# A minibinder at the active site of SixA

The most distinctive residue of this site is the histidine of the Arg-His-Gly motif, which accepts a phosphate in this enzyme family. The target is the phosphohistidine phosphatase SixA from an unclassified Saccharospirillum, and the binder is a helical miniprotein of 68 residues. Every structure and outcome here is a computed view of the interface, with no laboratory measurement behind it.

Target sequence: MRLMLLRHGQAQASAPRDEQRRLVPAGEVAILRQRQWLDPSVSAFYCSPYQRARESAELIRPTLGDRAPIIDDRLTPDQSIDGALDLLRSAEGESILLVAHNPLLSHLAGVLSGDPYGVSLPTAGLVCLEADGWFPGSAQLLWQK

Starting binder: MPDRRPLTPEEREDLEFLVRFFRRRGRAYGDEEDVQALIEAAERALREGSGYRSFLAFYRSSPVFRNL

Predicted complex (target, then binder):
Amino acid sequence: MRLMLLRHGQAQASAPRDEQRRLVPAGEVAILRQRQWLDPSVSAFYCSPYQRARESAELIRPTLGDRAPIIDDRLTPDQSIDGALDLLRSAEGESILLVAHNPLLSHLAGVLSGDPYGVSLPTAGLVCLEADGWFPGSAQLLWQK
Amino acid sequence: MPDRRPLTPEEREDLEFLVRFFRRRGRAYGDEEDVQALIEAAERALREGSGYRSFLAFYRSSPVFRNL
Repeated sequence: MRLMLLRHGQAQASAPRDEQRRLVPAGEVAILRQRQWLDPSVSAFYCSPYQRARESAELIRPTLGDRAPIIDDRLTPDQSIDGALDLLRSAEGESILLVAHNPLLSHLAGVLSGDPYGVSLPTAGLVCLEADGWFPGSAQLLWQK
Repeated sequence: MPDRRPLTPEEREDLEFLVRFFRRRGRAYGDEEDVQALIEAAERALREGSGYRSFLAFYRSSPVFRNL
């Protein structure tokens, strides 16, 4: 099984509420560059409800056969990894993509690959893990872009 | 009344990770003063064994949170 973790692109500095901040043009370009690494046969596609994550997910949809993401509240920046781990265990098929935030993604990748300091993800950063199941220490970090 | 509910094991682990994360990578997310304030708030909750809701309220209001 493969798990890809995509951190949202660079967003504007402010909005009336933080969850409403939109991608800036440079953030959109950075997300579009990551399309070349994505799995077009993704079986489970999840996204944070925050605008910047939803916009990042929307930009990559054409590469995924225009598959819409499932919006999941367990993927917001202030969530513990427990909700994300439950999501992974219930996800269908062999290829999962999450579009979300740090520190959640750094924490999740770290716990799965056995790194207590997490995996570094810049905005638009993409990490690929491989495992036979999703539990602490179960995965190998294949690459990051 | 202060938030006196004991931290759950999950909340404790989350706070411990946040301290490690921001100590190592915090300058990517905000000014040193703002990052240190978050680390100190998380460490205070860990020392007291309580106050997770108060920590989250502070975290969500921080300039650092806007860069996550």

Each round tests one mutation against the reference, meaning the best design up to that point.

## Helix 3 beside the target's Asp78

Round 1 mutates the binder's leucine 56 to phenylalanine, and the predicted interaction suffers badly. Leu56 only grazes the target's Asp78, and the variant cannot be placed on the target with confidence. A larger ring may crowd this spot or disturb the binder's own packing, but so faint a contact does not settle the cause.

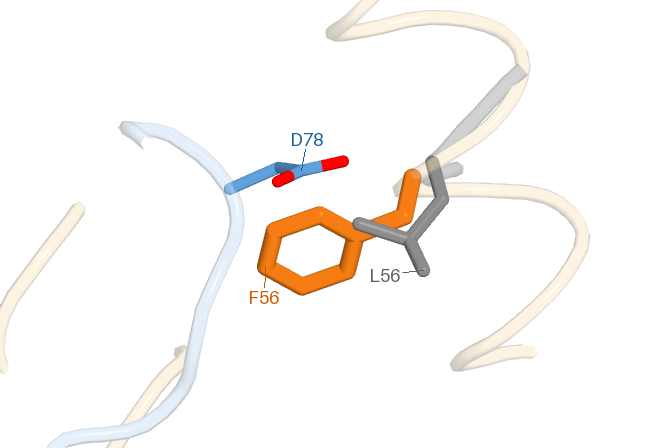
Leucine 56 to phenylalanine near the target's Asp78, with the old side chain gray, the new one orange and target residues blue. These views use one predicted model apiece and draw its polar contacts as dashes; the text follows the consensus of the predictions, so the two can differ.

## The far end of helix 1

Round 2 changes arginine 25 to tyrosine, and the computed verdict is a gain. Arg25 hydrogen bonds to the backbone of the target's Tyr117 and Gly118 and rests on Ser120. Tyr25 keeps only the Ser120 contact, so the contacts alone do not explain the improvement, though a stiffer side chain may cost less to hold in place. This variant becomes the reference.

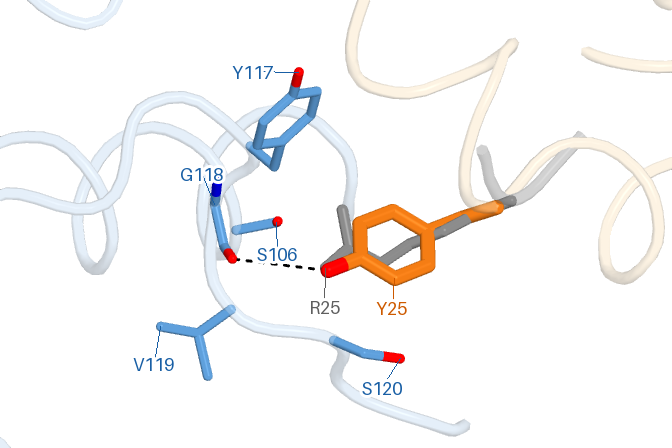
Arginine 25 to tyrosine, with the target's Ser106 and Tyr117 through Ser120.

In round 3, tyrosine 29 to phenylalanine likely disfavors complex formation, and strongly. Both rings lie against the target's Asn102, but only tyrosine hydrogen bonds to it. Since the two differ by just a hydroxyl, that bond is the probable source of the difference.

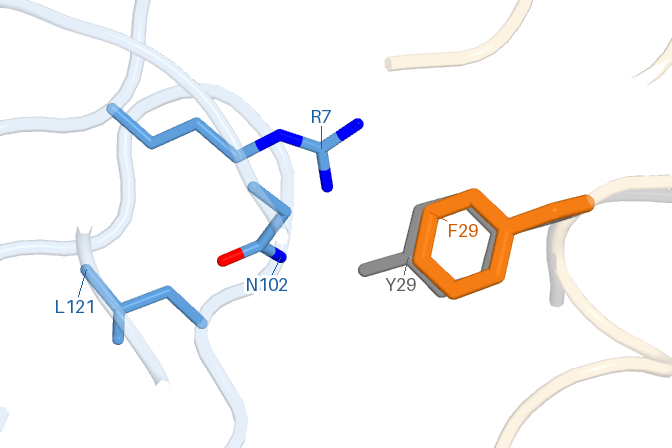
Tyrosine 29 to phenylalanine, with the target's Arg7, Asn102 and Leu121.

Round 4 builds arginine 24 to glutamine from the reference, giving a weaker predicted binder. Arg24 lies against the target's Tyr117, whereas the shorter glutamine finds no lasting contact. The binder's Phe17 also loses touch with Tyr117, so the effect seems to spread along the helix.

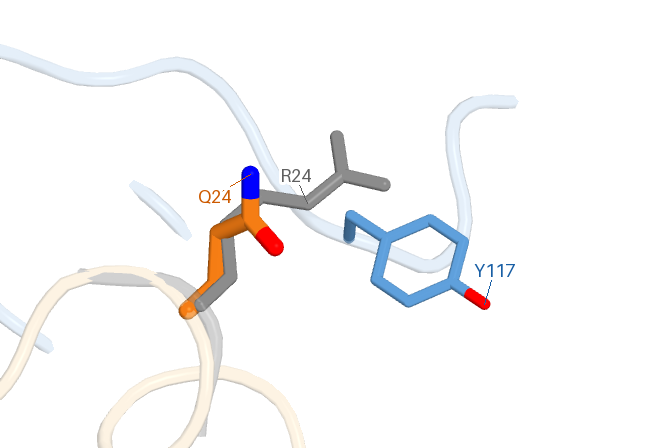
Arginine 24 to glutamine beside the target's Tyr117.

Round 5 compares tyrosine 25 to phenylalanine with the reference, and it comes out worse in the prediction. Either ring sits on the target's Ser120, so the contacts do not distinguish them. A ring alone is evidently not enough, and the hydroxyl may suit the polar backbone nearby.

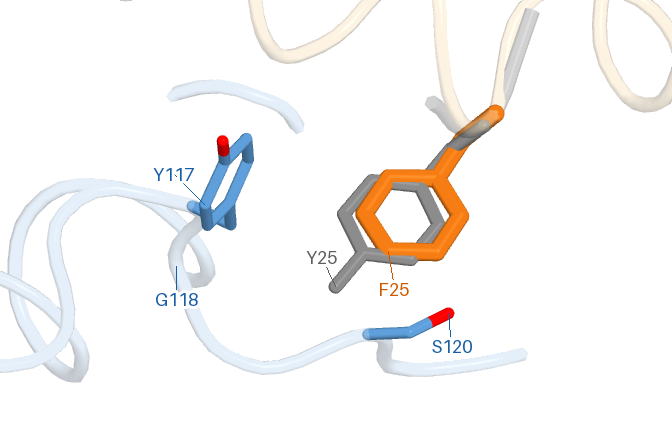
Tyrosine 25 to phenylalanine, with the target's Tyr117, Gly118 and Ser120.

## The C-terminal end at the active site

With arginine 66 to isoleucine in round 6, the modelled interaction suffers. Both residues hydrogen bond through their backbone to the target's Arg21, leaving the loss unexplained by contacts. A β-branched, hydrophobic side chain may be less comfortable in this short helix.

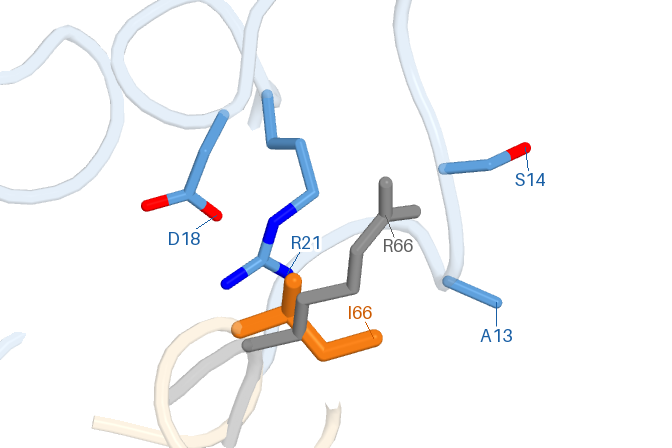
Arginine 66 to isoleucine, with the target's Ala13, Ser14, Asp18 and Arg21.

Round 7 tries phenylalanine 65 to isoleucine, and the computed verdict is a heavy loss. Phe65 nestles against the target's Asp18, Pro77 and Asp78, while isoleucine merely brushes the target's Asp18, Arg21 and Arg52. Aromatic rings pack well against proline, and the shorter, branched side chain apparently cannot fill the same space.

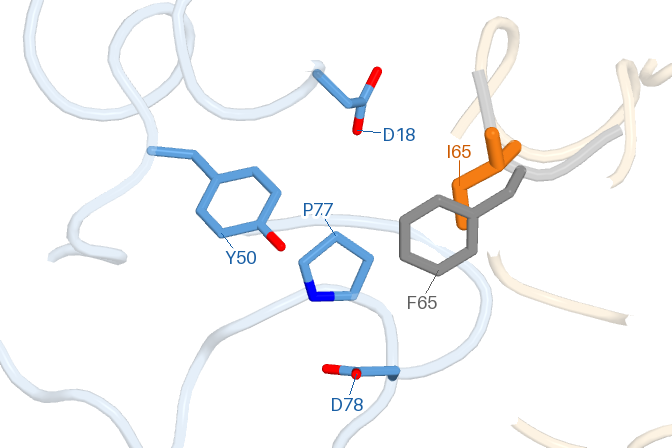
Phenylalanine 65 to isoleucine, with the target's Asp18, Tyr50, Pro77 and Asp78.

In round 8, leucine 68 to tryptophan is expected to disfavor complex formation sharply. In the reference, this last residue of the binder makes backbone hydrogen bonds to the target's His8, the motif histidine, and to His101. Its side chain fits among the target's Pro77, Asn102 and Pro103. The tryptophan variant has no reliable docked arrangement, probably because its double ring is too large for the pocket.

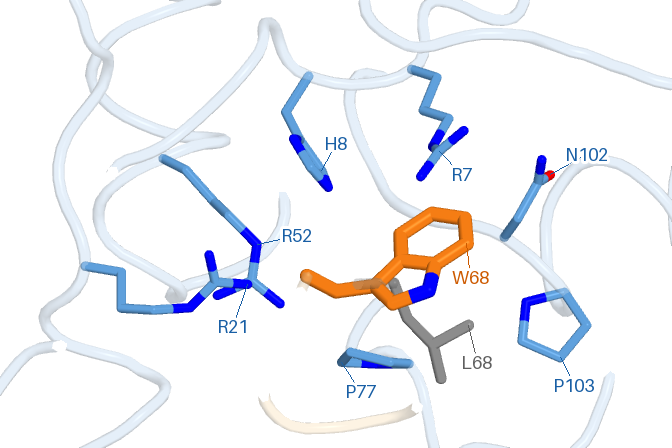
Leucine 68 to tryptophan, overlaid on the earlier design's pose, with the target's Arg7, His8, Arg21, Arg52, Pro77, Asn102 and Pro103.

## The middle of helix 1

Round 9 makes phenylalanine 21 to serine, which is predicted to be a much weaker binder. The binder's Phe21 covers the target's Asn102, Pro103 and Ser106, and with serine no trustworthy complex emerges. A small polar residue presumably leaves this central patch unfilled.

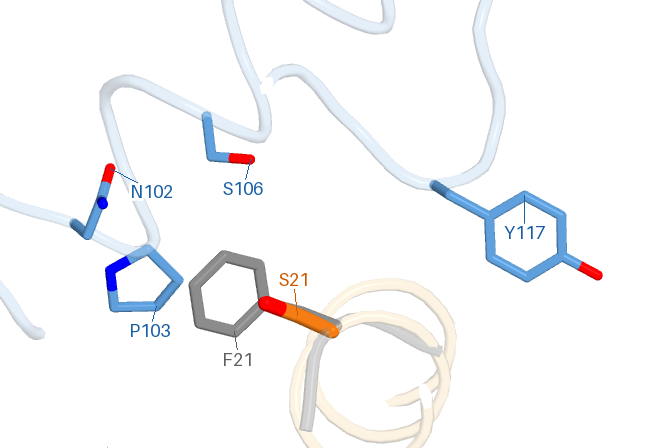
Phenylalanine 21 to serine, overlaid on the earlier design's pose, with the target's Asn102, Pro103, Ser106 and Tyr117.

Round 10 sets arginine 24 to methionine against the reference, and the modelled result is worse. Methionine still reaches the target's Tyr117, so touching that ring is not sufficient. Arginine's flat, positively charged end can interact favorably with an aromatic face, which may be what both methionine and glutamine lack.

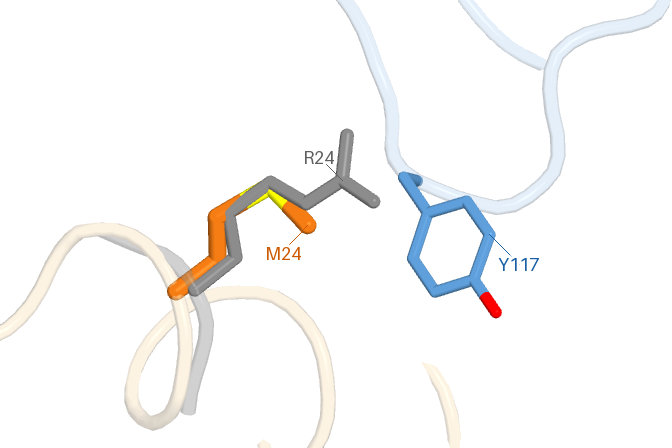
Arginine 24 to methionine beside the target's Tyr117.

With phenylalanine 21 to leucine in round 11, the predicted interaction suffers severely. As with serine, the binding geometry becomes uncertain, and the packing on the target's Asn102, Pro103 and Ser106 can no longer be counted on. Leucine is hydrophobic too, so the patch seems to need the size or flatness of a ring.

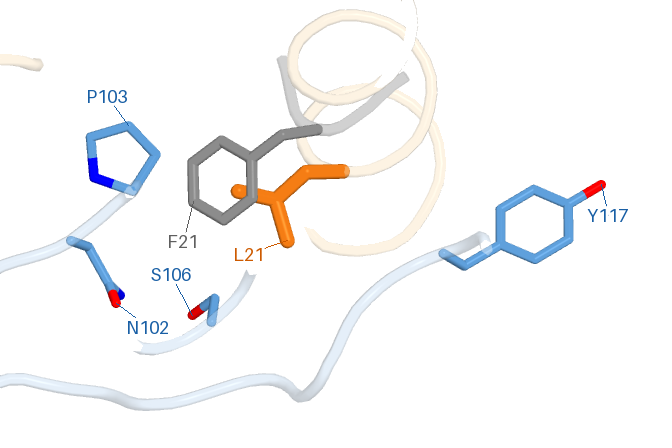
Phenylalanine 21 to leucine, with the target's Asn102, Pro103, Ser106 and Tyr117.

## Helix 1 between the target's Asp82 and Tyr117

Round 12 changes glutamic acid 10 to alanine, and the computed verdict is a gain. Glu10 presses against the target's Asp82, putting two negative charges close together. Alanine only skims the target's Ser80 and Asp82, and the binder's Asp14 gains a hydrogen bond to the backbone of the target's Ile81. Relief of the repulsion is the likely benefit. The mutation joins Tyr25 in the reference.

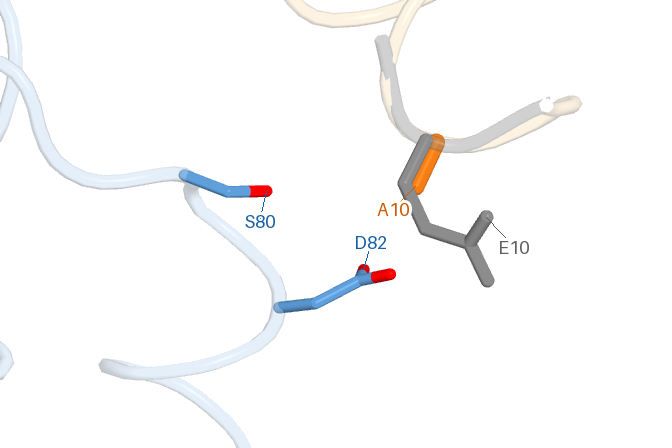
Glutamic acid 10 to alanine, with the target's Ser80 and Asp82.

In round 13, arginine 24 to tyrosine likely disfavors complex formation. The new ring makes no steady contact with the target, giving up arginine's hold on Tyr117. A backbone hydrogen bond from the binder's Leu68 to the target's Arg52 appears but does not compensate. As with glutamine and methionine, the missing charged group is a plausible cause.

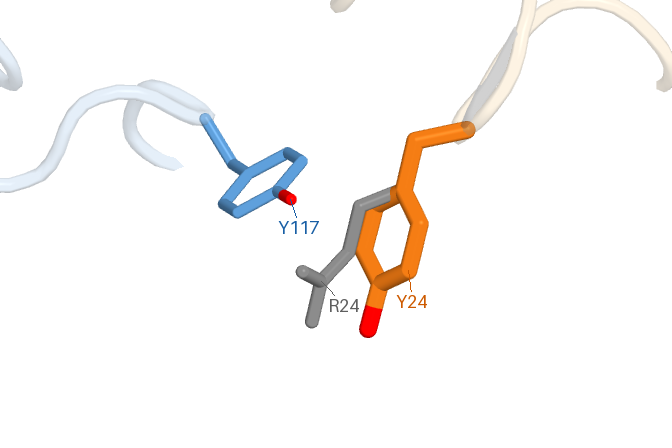
Arginine 24 to tyrosine beside the target's Tyr117.

Round 14 builds phenylalanine 17 to methionine, a far weaker binder by prediction. Phe17 spans the target's Ser106, His107, Tyr117 and Gly118. Methionine keeps His107 and Tyr117 and picks up Pro103, but loses the other two, and the binder's Asp14 loses its bond to the target's Ile81. A narrow, flexible chain seems to seat the helix less well than a broad ring.

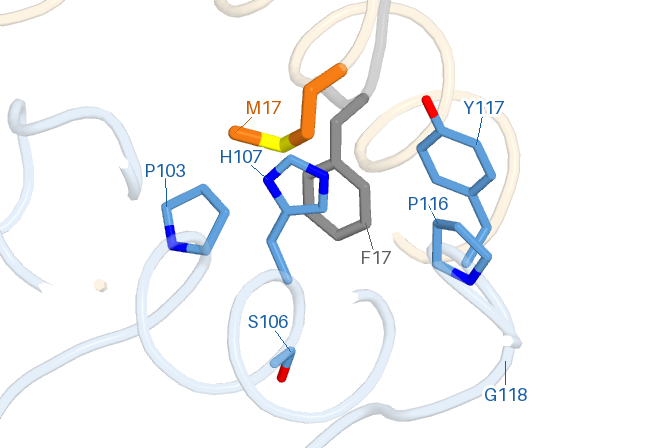
Phenylalanine 17 to methionine, with the target's Pro103, Ser106, His107, Pro116, Tyr117 and Gly118.

Round 15 compares aspartic acid 14 to histidine with the reference, and the modelled result is better. Asp14 hydrogen bonds to the target's Ser80 and the backbone of Ile81, while histidine gives up both bonds and packs against Gln79 and Ser80. Elsewhere, the binder's Phe22 now meets the target's Pro103, and its Tyr59 meets the target's Asp78. The wider packing, and one less negative charge near the target's Asp78 and Asp82, may outweigh the lost bonds. His14 is carried into the reference.

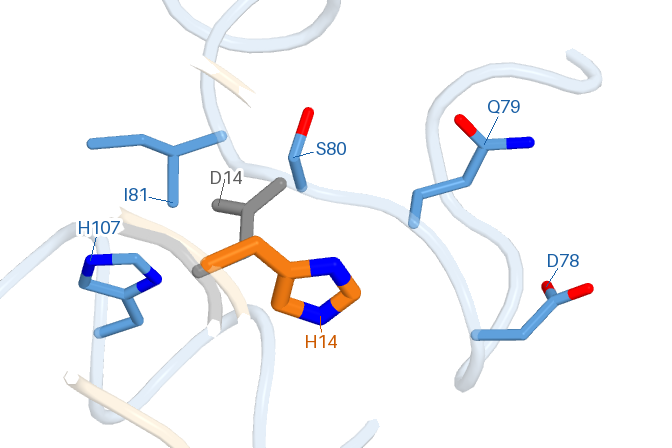
Aspartic acid 14 to histidine, with the target's Asp78 through Ile81 and His107.

With arginine 20 to threonine in round 16, the predicted interaction is essentially unaffected. Threonine still touches the target's Tyr117 but loses arginine's packing and backbone hydrogen bond at Pro116. The binder's Tyr25 gains a bond to the backbone of the target's Tyr117, while the binder's Phe17 and Phe21 slip off the target's Ser106, and Phe17 off Gly118 too. These shifts may roughly cancel, and the reference keeps Arg20.

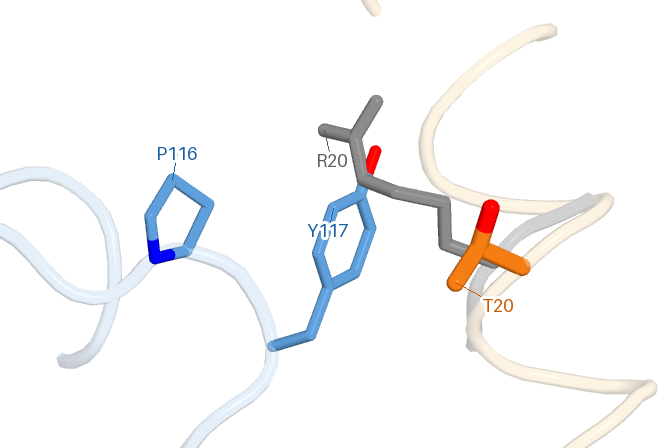
Arginine 20 to threonine, with the target's Pro116 and Tyr117.

## The whole interface

The best design is the one from round 15, combining glutamic acid 10 to alanine, aspartic acid 14 to histidine and arginine 25 to tyrosine. It is predicted to bind far better than the starting design, with a confidently modelled interface.

Final binder: MPDRRPLTPAEREHLEFLVRFFRRYGRAYGDEEDVQALIEAAERALREGSGYRSFLAFYRSSPVFRNL

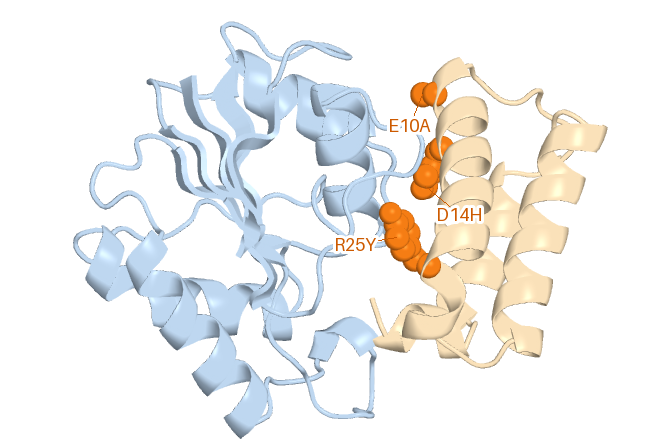
The final complex, with the target pale blue, the binder pale orange and the side chains that differ from the start as orange spheres.

The predictions favor aromatic anchors on the binder: Phe17 over the target's His107 and Tyr117, Phe21 over Asn102 and Pro103, and Phe65 against Pro77. They favor leucine at binder position 68, with its backbone bonded to the target's His8, and tyrosine at 29 to hydrogen bond with the target's Asn102. At the edges, they prefer tyrosine at 25, arginine at 24 and 66, and alanine and histidine at 10 and 14, while position 20 tolerates threonine.

The changes to avoid, by these predictions, are non-aromatic replacements for the anchor rings, bulky rings at binder positions 56 and 68, removal of either hydroxyl at 25 or 29, and acidic side chains facing the target's stretch from Asp78 to Asp82.